# Mutating a minibinder against a tail assembly chaperone

The target is a tail assembly chaperone, or possibly one domain of it.

Target sequence: MANVNFDFNKVKRSFMTVTLKDNRRIVVKMPMKKTFEKLTALQEIDTESMTAEDAMDTMGGLCAEILSNNMTRERVTVQEITENYDIEEMEALIDAYMEFAGGVKNDPN

Starting binder sequence: ENYAAIIAIIEIARRLLRNLLRRIREKGGGDDEDSKEYESLLESMLKRQESKLEKYRAKLKEEEENQ

This is the structural model for those sequences.
């Protein structure tokens, strides 16, 4: 009978490294159940009644939530995103995260 | 496995972009060149998110058929 040793601490983990404009390096983790819960709560927001400022803050909040799910438990605030990044940069981060979370890139796991 | 969550993210992003686009148009149409550029940017971003939404919905359907 062959012995099988499986160690969760040695499982190769996927992560997404983001270098912020201030050169902080954020190592973003795959979404977890609590990440999904936070994201699904956003679906309940009434976006049609929002001002443009509220919509921009909500977009920045999505980015901040993505970045705050990281390996070092570093917090990224909505304010630092909305003050330093434009809508195109926010979209680029969201798109990168979607590709990472969906496994669209051919990254063997 | 993660496609449903990704679709939810895209749907939120799409709805936010649509709101921003609507608000820019309501703010007087933006006669200046910067407002028109911003409107064009939002339109292109929205089109890209709609395309990605279709892509991930197709992936979710494919995943469900392979179970």
């Amino acid at each position: 009978m062959a012995n099988v040793n499986f160690d969760f601490n040695k499982v190769k983990r996927s992560f997404m490294t983001v270098t912020l404009k201030d050169n902080r390096r954020i190592v973003v983790k795959m979404p977890m159940k609590k990440t999904f819960e936070k994201l699904t709560a956003l679906q309940e927001i009434d976006t049609e009644s929002m001002t443009a400022e509220d919509a921009m803050d909500t977009m920045g909040g999505l980015c901040a939530e993505i970045l705050s799910n990281n390996m070092t438990r570093e917090r990224v605030t909505v304010q630092e995103i909305t003050e330093n990044y434009d809508i195109e940069e926010m979209e680029a981060l969201i798109d990168a995260y979607m590709e990472f979370a969906g496994g669209v890139k051919n990254d063997p796991n | 496995e993660n496609y449903a969550a990704i679709i939810a993210i895209i749907e939120i992003a799409r709805r936010l972009l649509r709101n921003l686009l609507r608000r820019i148009r309501e703010k007087g149409g933006g006669d200046d060149e910067d407002s028109k550029e911003y409107e064009s940017l939002l339109e292109s971003m929205l089109k890209r998110q709609e395309s990605k939404l279709e892509k991930y919905r197709a992936k979710l359907k494919e995943e469900e058929e392979n179970q």

All the structures and changes in binding described here come from computation, and none has been measured.

## Trial 1: M45F

With M45F, in the binder's second helix, the design is expected to be a much weaker binder than the parent sequence (the best design so far, here the starting one). The methionine rests against target residues I87, E88 and E91, whereas the mutant cannot be placed on the target with confidence. A flexible side chain may follow this surface in a way that a rigid ring cannot. M45 stays.

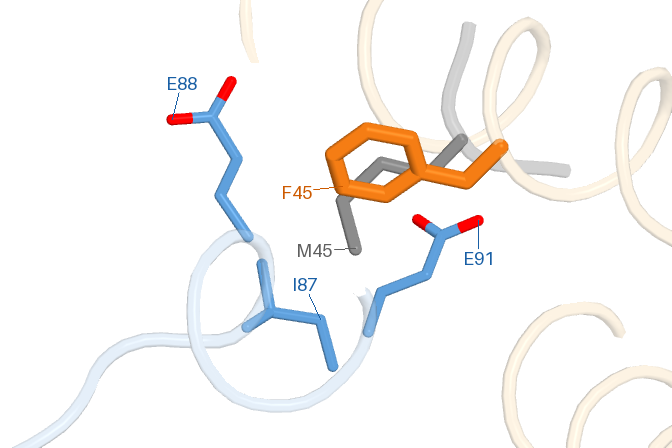
Close-up of M45F near target residues I87, E88 and E91, with the old side chain in gray, the new one in orange and the target's residues in blue. The close-ups each come from a single predicted structure, whose polar contacts are dashed; the discussion ignores those that don't recur across predictions.

## Trial 2: L16F

Predicted affinity is far lower for L16F, in the first helix. The leucine nestles among the target's M50, A55, T58 and M59, and with phenylalanine no reliable binding mode emerges. Both side chains are hydrophobic, so the likely problem is size or shape. The leucine is kept.

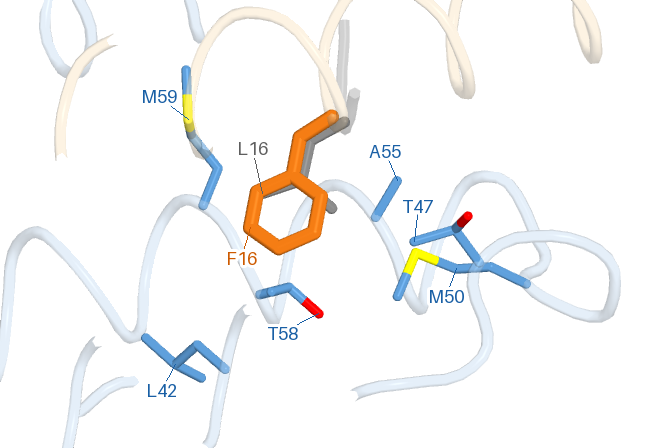
L16F with target residues L42, T47, M50, A55, T58 and M59.

## Trial 3: I10A

The calculation favors I10A, which shortens a side chain in the first helix. Alanine still touches the target's M98, as isoleucine does. Elsewhere, binder R22 gains a salt bridge to target E48, while binder R48 loses one to target E91. The extra bulk of isoleucine appears unnecessary, and alanine is a good helix former, though the contacts alone do not settle the cause. I10A joins the parent sequence.

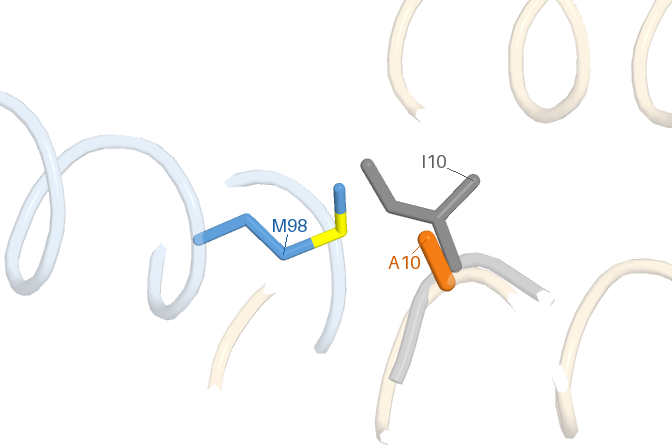
I10A beside target residue M98.

## Trial 4: L20Q

L20Q, further along the first helix, is expected to reduce affinity. Leucine reaches the target's A52, A55, M56 and I87, but glutamine keeps only the alanines. Binder L17 also comes away from target M59 and I87, and binder R15 loses its hydrogen bond to target T47.

A polar amide probably suits this greasy patch poorly. Salt bridges gained from binder R48 and K52 to target E91 and E99 do not make up the difference, and L20 remains.

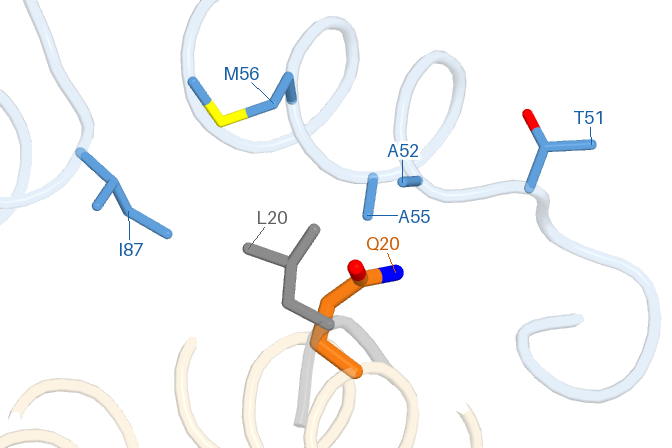
L20Q with target residues T51, A52, A55, M56 and I87.

## Trial 5: L16F

Tried on the parent sequence that now carries I10A, L16F is again strongly disfavored by the calculation. Leucine's fit against target M50, A55, T58 and M59 gives way to a complex too uncertain to interpret. Trimming position 10 apparently makes no room for a ring at position 16, so the mutation is dropped.

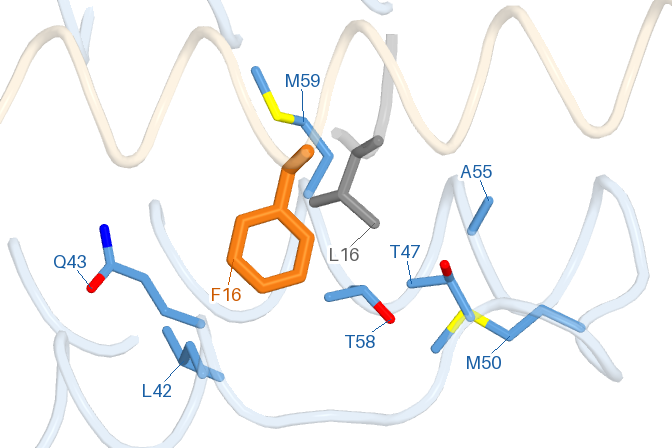
L16F among target residues L42, Q43, T47, M50, A55, T58 and M59.

## Trial 6: E11Q

E11Q leaves predicted affinity about where it was. This first-helix glutamate only grazes the target's Q43, while glutamine forms a hydrogen bond with it. Meanwhile, the salt bridge from binder K52 to target D95 disappears. The two changes may offset each other, or a hydrogen bond that competes with water may simply be worth little. The parent sequence keeps E11.

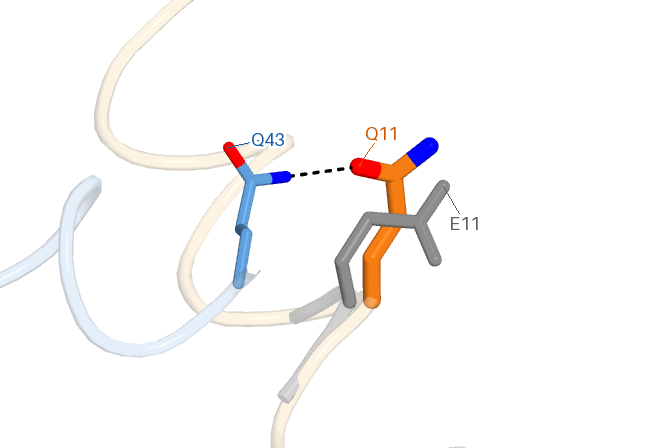
E11Q next to target residue Q43.

## Trial 7: I6Q

A large drop in affinity is predicted for I6Q, near the start of the first helix. Isoleucine lies against the target's M98 and A101, and the glutamine version has no dependable placement on the target. Those nonpolar side chains offer an amide little to hydrogen-bond with, which suggests that position 6 needs a hydrophobic residue. I6 is retained.

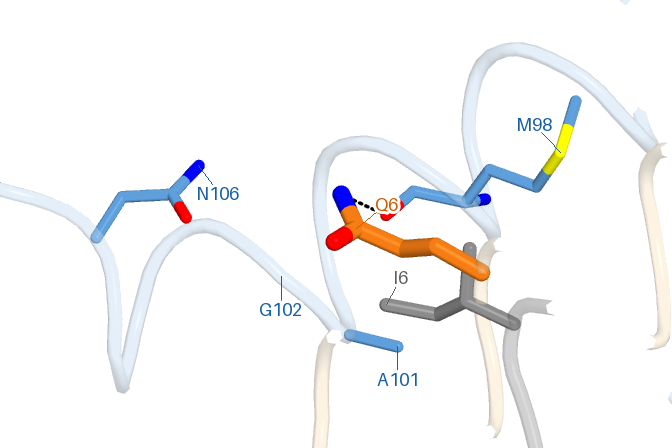
I6Q with target residues M98, A101, G102 and N106.

## Trial 8: Y38D

By the score, Y38D is neither superior nor inferior to the parent sequence. The tyrosine, in the second helix, leans on the target's I87, while the shorter, charged aspartate makes no lasting contact with the target. The ring's contact seems dispensable, perhaps because binder L17 and L20 also cover I87. With nothing gained, the mutation is not adopted.

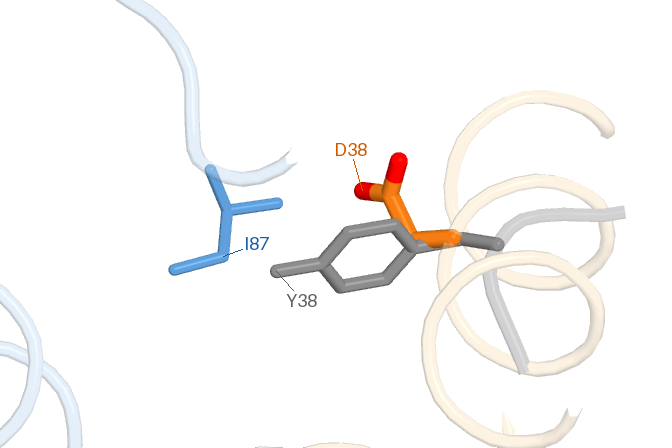
Y38D near target residue I87.

## Trial 9: Y3F

The calculation is essentially indifferent to Y3F, at the beginning of the first helix. Tyrosine just brushes the target's G102, and phenylalanine, which lacks the hydroxyl, settles against it more fully. Neither the hydroxyl nor the closer contact appears to count for much. Y3 stays.

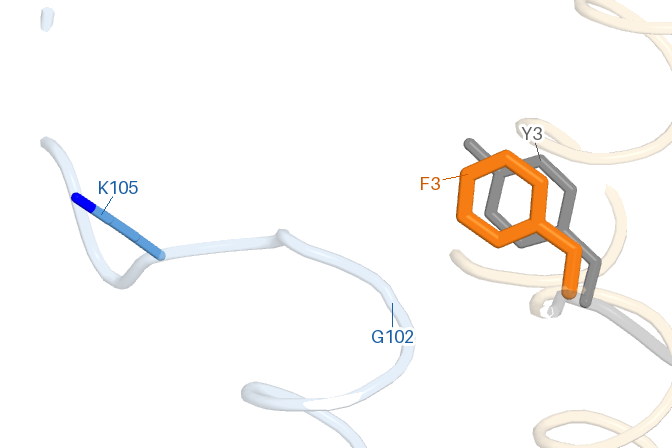
Y3F with target residues G102 and K105.

## Trial 10: L17Y

The L17Y mutant is expected to be a weaker binder. In the first helix, leucine spans the target's M59 and I87, but tyrosine holds only M59. The binder also loses the contacts from L20 to target I87 and from I6 to target A101, along with R15's hydrogen bond to target T47.

There are gains too: binder N2 forms a backbone hydrogen bond with target G102, I12 reaches target L39, and R48 pairs with target E91. Such scattered changes suggest that the larger, partly polar side chain shifts how the helix sits. L17 is kept.

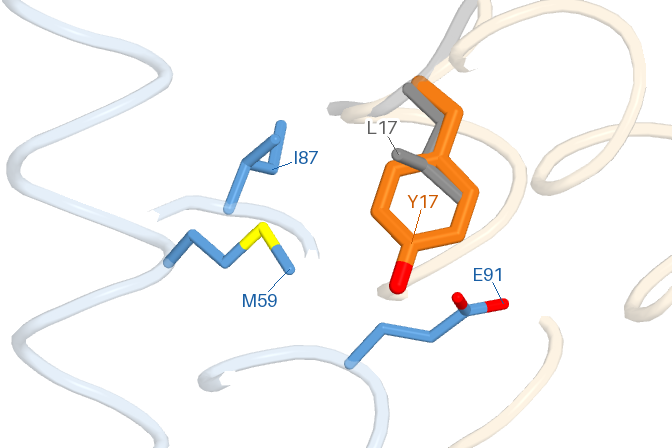
L17Y with target residues M59, I87 and E91.

## Trial 11: A5L

A5L is expected to enhance affinity greatly. Alanine, early in the first helix, touches only the target's F36. Leucine keeps that contact and extends to target P31 and L39. The longer side chain probably fills hydrophobic space that a methyl group leaves open, shielding more nonpolar surface from water. The parent sequence now carries A5L and I10A.

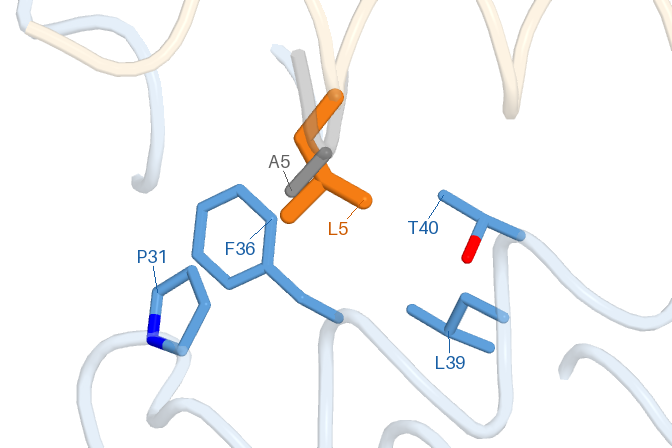
A5L with target residues P31, F36, L39 and T40.

## Trial 12: Y38R

Predicted affinity hardly moves with Y38R. Like aspartate before it, arginine gives up the tyrosine's contact with target I87 and finds no consistent partner on the target. Since either charge is tolerated, this second-helix position probably contributes little to the interface. The parent sequence is unchanged.

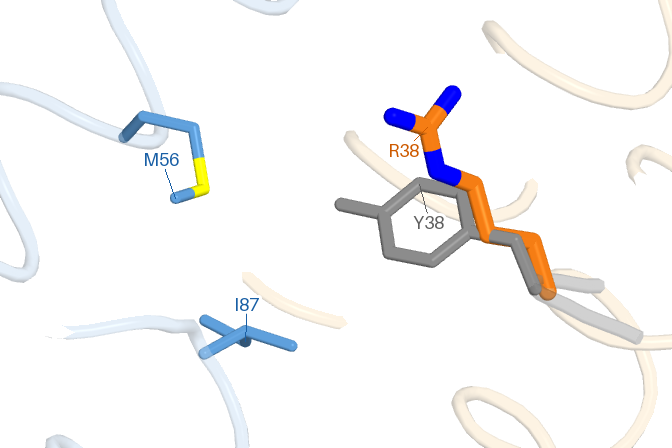
Y38R near target residues M56 and I87.

## Trial 13: L5I

L5I comes out roughly level with the parent sequence by the score. Isoleucine preserves the leucine's contacts with target P31, F36 and L39, and adds T35. The site seems to reward a hydrophobic side chain of this size without much regard for where it branches. Leucine remains at position 5.

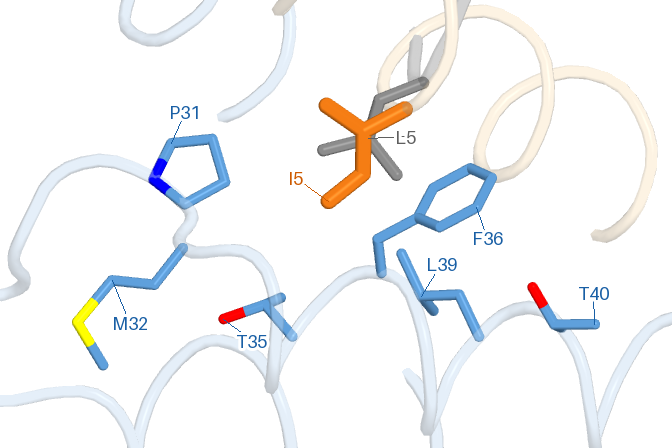
L5I among target residues P31, M32, T35, F36, L39 and T40.

## Trial 14: Y56H

Y56H, late in the second helix, is inferior by the score. Tyrosine lies against the target's M98, whereas histidine does not stay in touch with the target. Its smaller, more polar ring is probably a poorer cover for the methionine. Unlike the tyrosine at binder position 38, this one appears to matter, and it is kept.

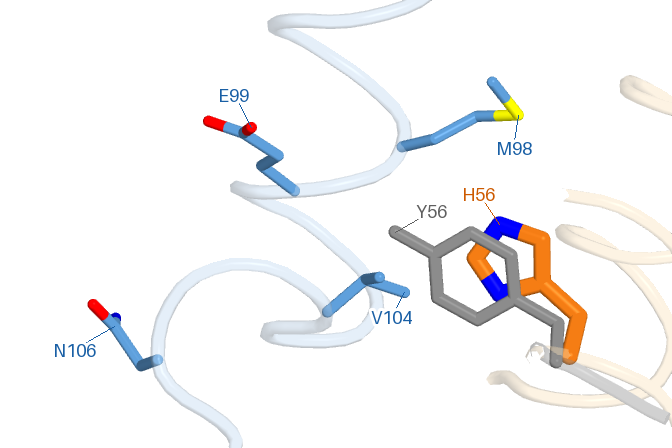
Y56H with target residues M98, E99, V104 and N106.

## Trial 15: A8T

Predicted affinity is much higher with A8T, in the first helix. Alanine and threonine both sit against the target's Q43, so the visible differences lie elsewhere. Binder N2 trades its hydrogen bond to the backbone of target A101 for a backbone-to-backbone bond with G102. Binder I6 reaches target V104, and binder L5 gains target A101 while letting go of P31 and L39.

The larger, branched threonine may reseat this end of the helix, but the contacts do not explain the size of the predicted gain. A8T is carried forward.

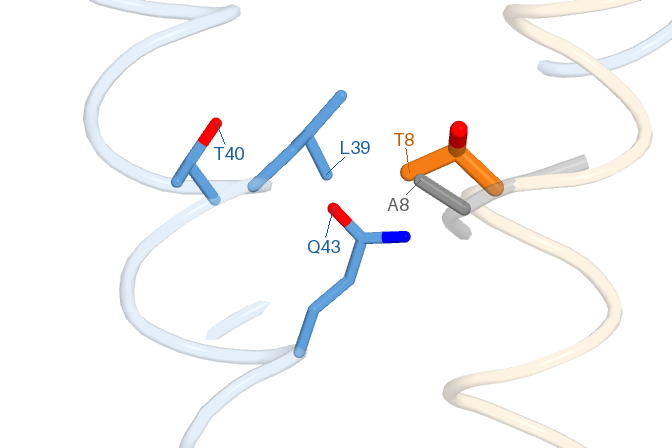
A8T with target residues L39, T40 and Q43.

## Trial 16: L17R

The calculation heavily disfavors L17R. Where leucine bridges the target's M59 and I87, arginine leaves the whole arrangement of the complex in doubt. Putting a charge between nonpolar side chains is likely to be costly. Together with L17Y, this suggests that the site prefers a compact hydrophobic residue, and L17 stays.

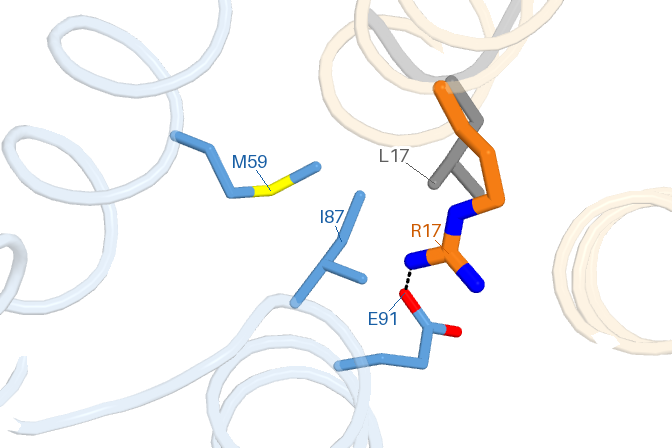
L17R with target residues M59, I87 and E91.

## Trial 17: N19V

No appreciable change in affinity is expected from N19V, in the first helix. Asparagine hydrogen-bonds to the backbone of target T47 and M50. Valine cannot make those bonds with its side chain, and instead rests against target T47, M50 and A55, while binder R22 picks up a hydrogen bond to the T47 backbone. The new contacts may compensate for those lost. The parent sequence keeps N19.

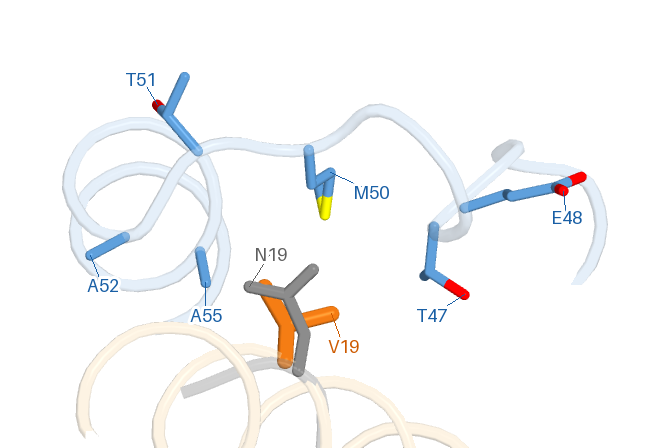
N19V with target residues T47, E48, M50, T51, A52 and A55.

## The final design

The best design combines I10A, A5L and A8T, all in the first helix. It is expected to be a much stronger binder than the starting design, and its interface is modelled with confidence.

Final binder sequence: ENYALIITIAEIARRLLRNLLRRIREKGGGDDEDSKEYESLLESMLKRQESKLEKYRAKLKEEEENQ

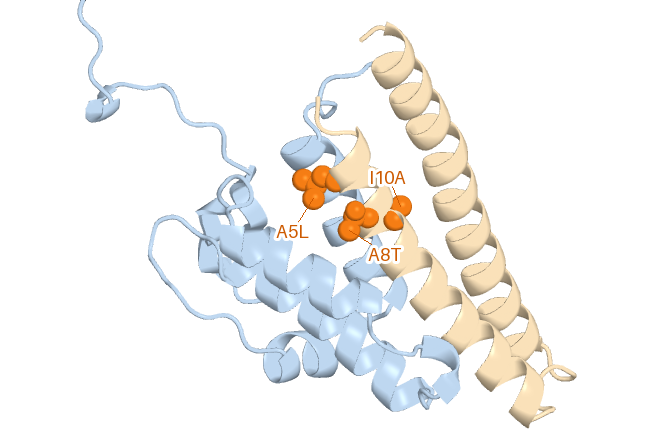
The whole final complex, with the target in pale blue, the binder in pale orange and the side chains that differ from the start as orange spheres.

## What this target wants from a binder

The predictions favor a strip of aliphatic side chains along the binder's first helix. Position 5 does well with leucine or isoleucine near target F36, and position 6 with isoleucine against target M98. Leucines at 16, 17 and 20 cover the target's surface around A55, M56, M59 and I87. Threonine is preferred to alanine at position 8, beside target Q43, and alanine to isoleucine at position 10. Binder I9 and I12 continue the strip over target L39, though neither is mutated here.

On the second helix, the calculation favors flexible methionine at position 45, against target I87, E88 and E91, and tyrosine at position 56, near target M98 and V104.

Polar contacts flank this core. Binder R15, N19, R22 and R23 hydrogen-bond to the target's backbone between Q43 and M50, while binder R48, Q49 and K52 engage target D95. Of these, only N19 is tested, and valine does about as well. The mutations at binder positions 3, 11 and 38 also make little predicted difference.

The predictions argue against glutamine at binder positions 6 and 20, tyrosine or arginine at 17, phenylalanine at 16 and 45, and histidine at 56. An extra hydrogen bond or salt bridge is no assurance of higher predicted affinity, and the more consistent guide is to keep the hydrophobic contacts filled with side chains of fitting size and shape.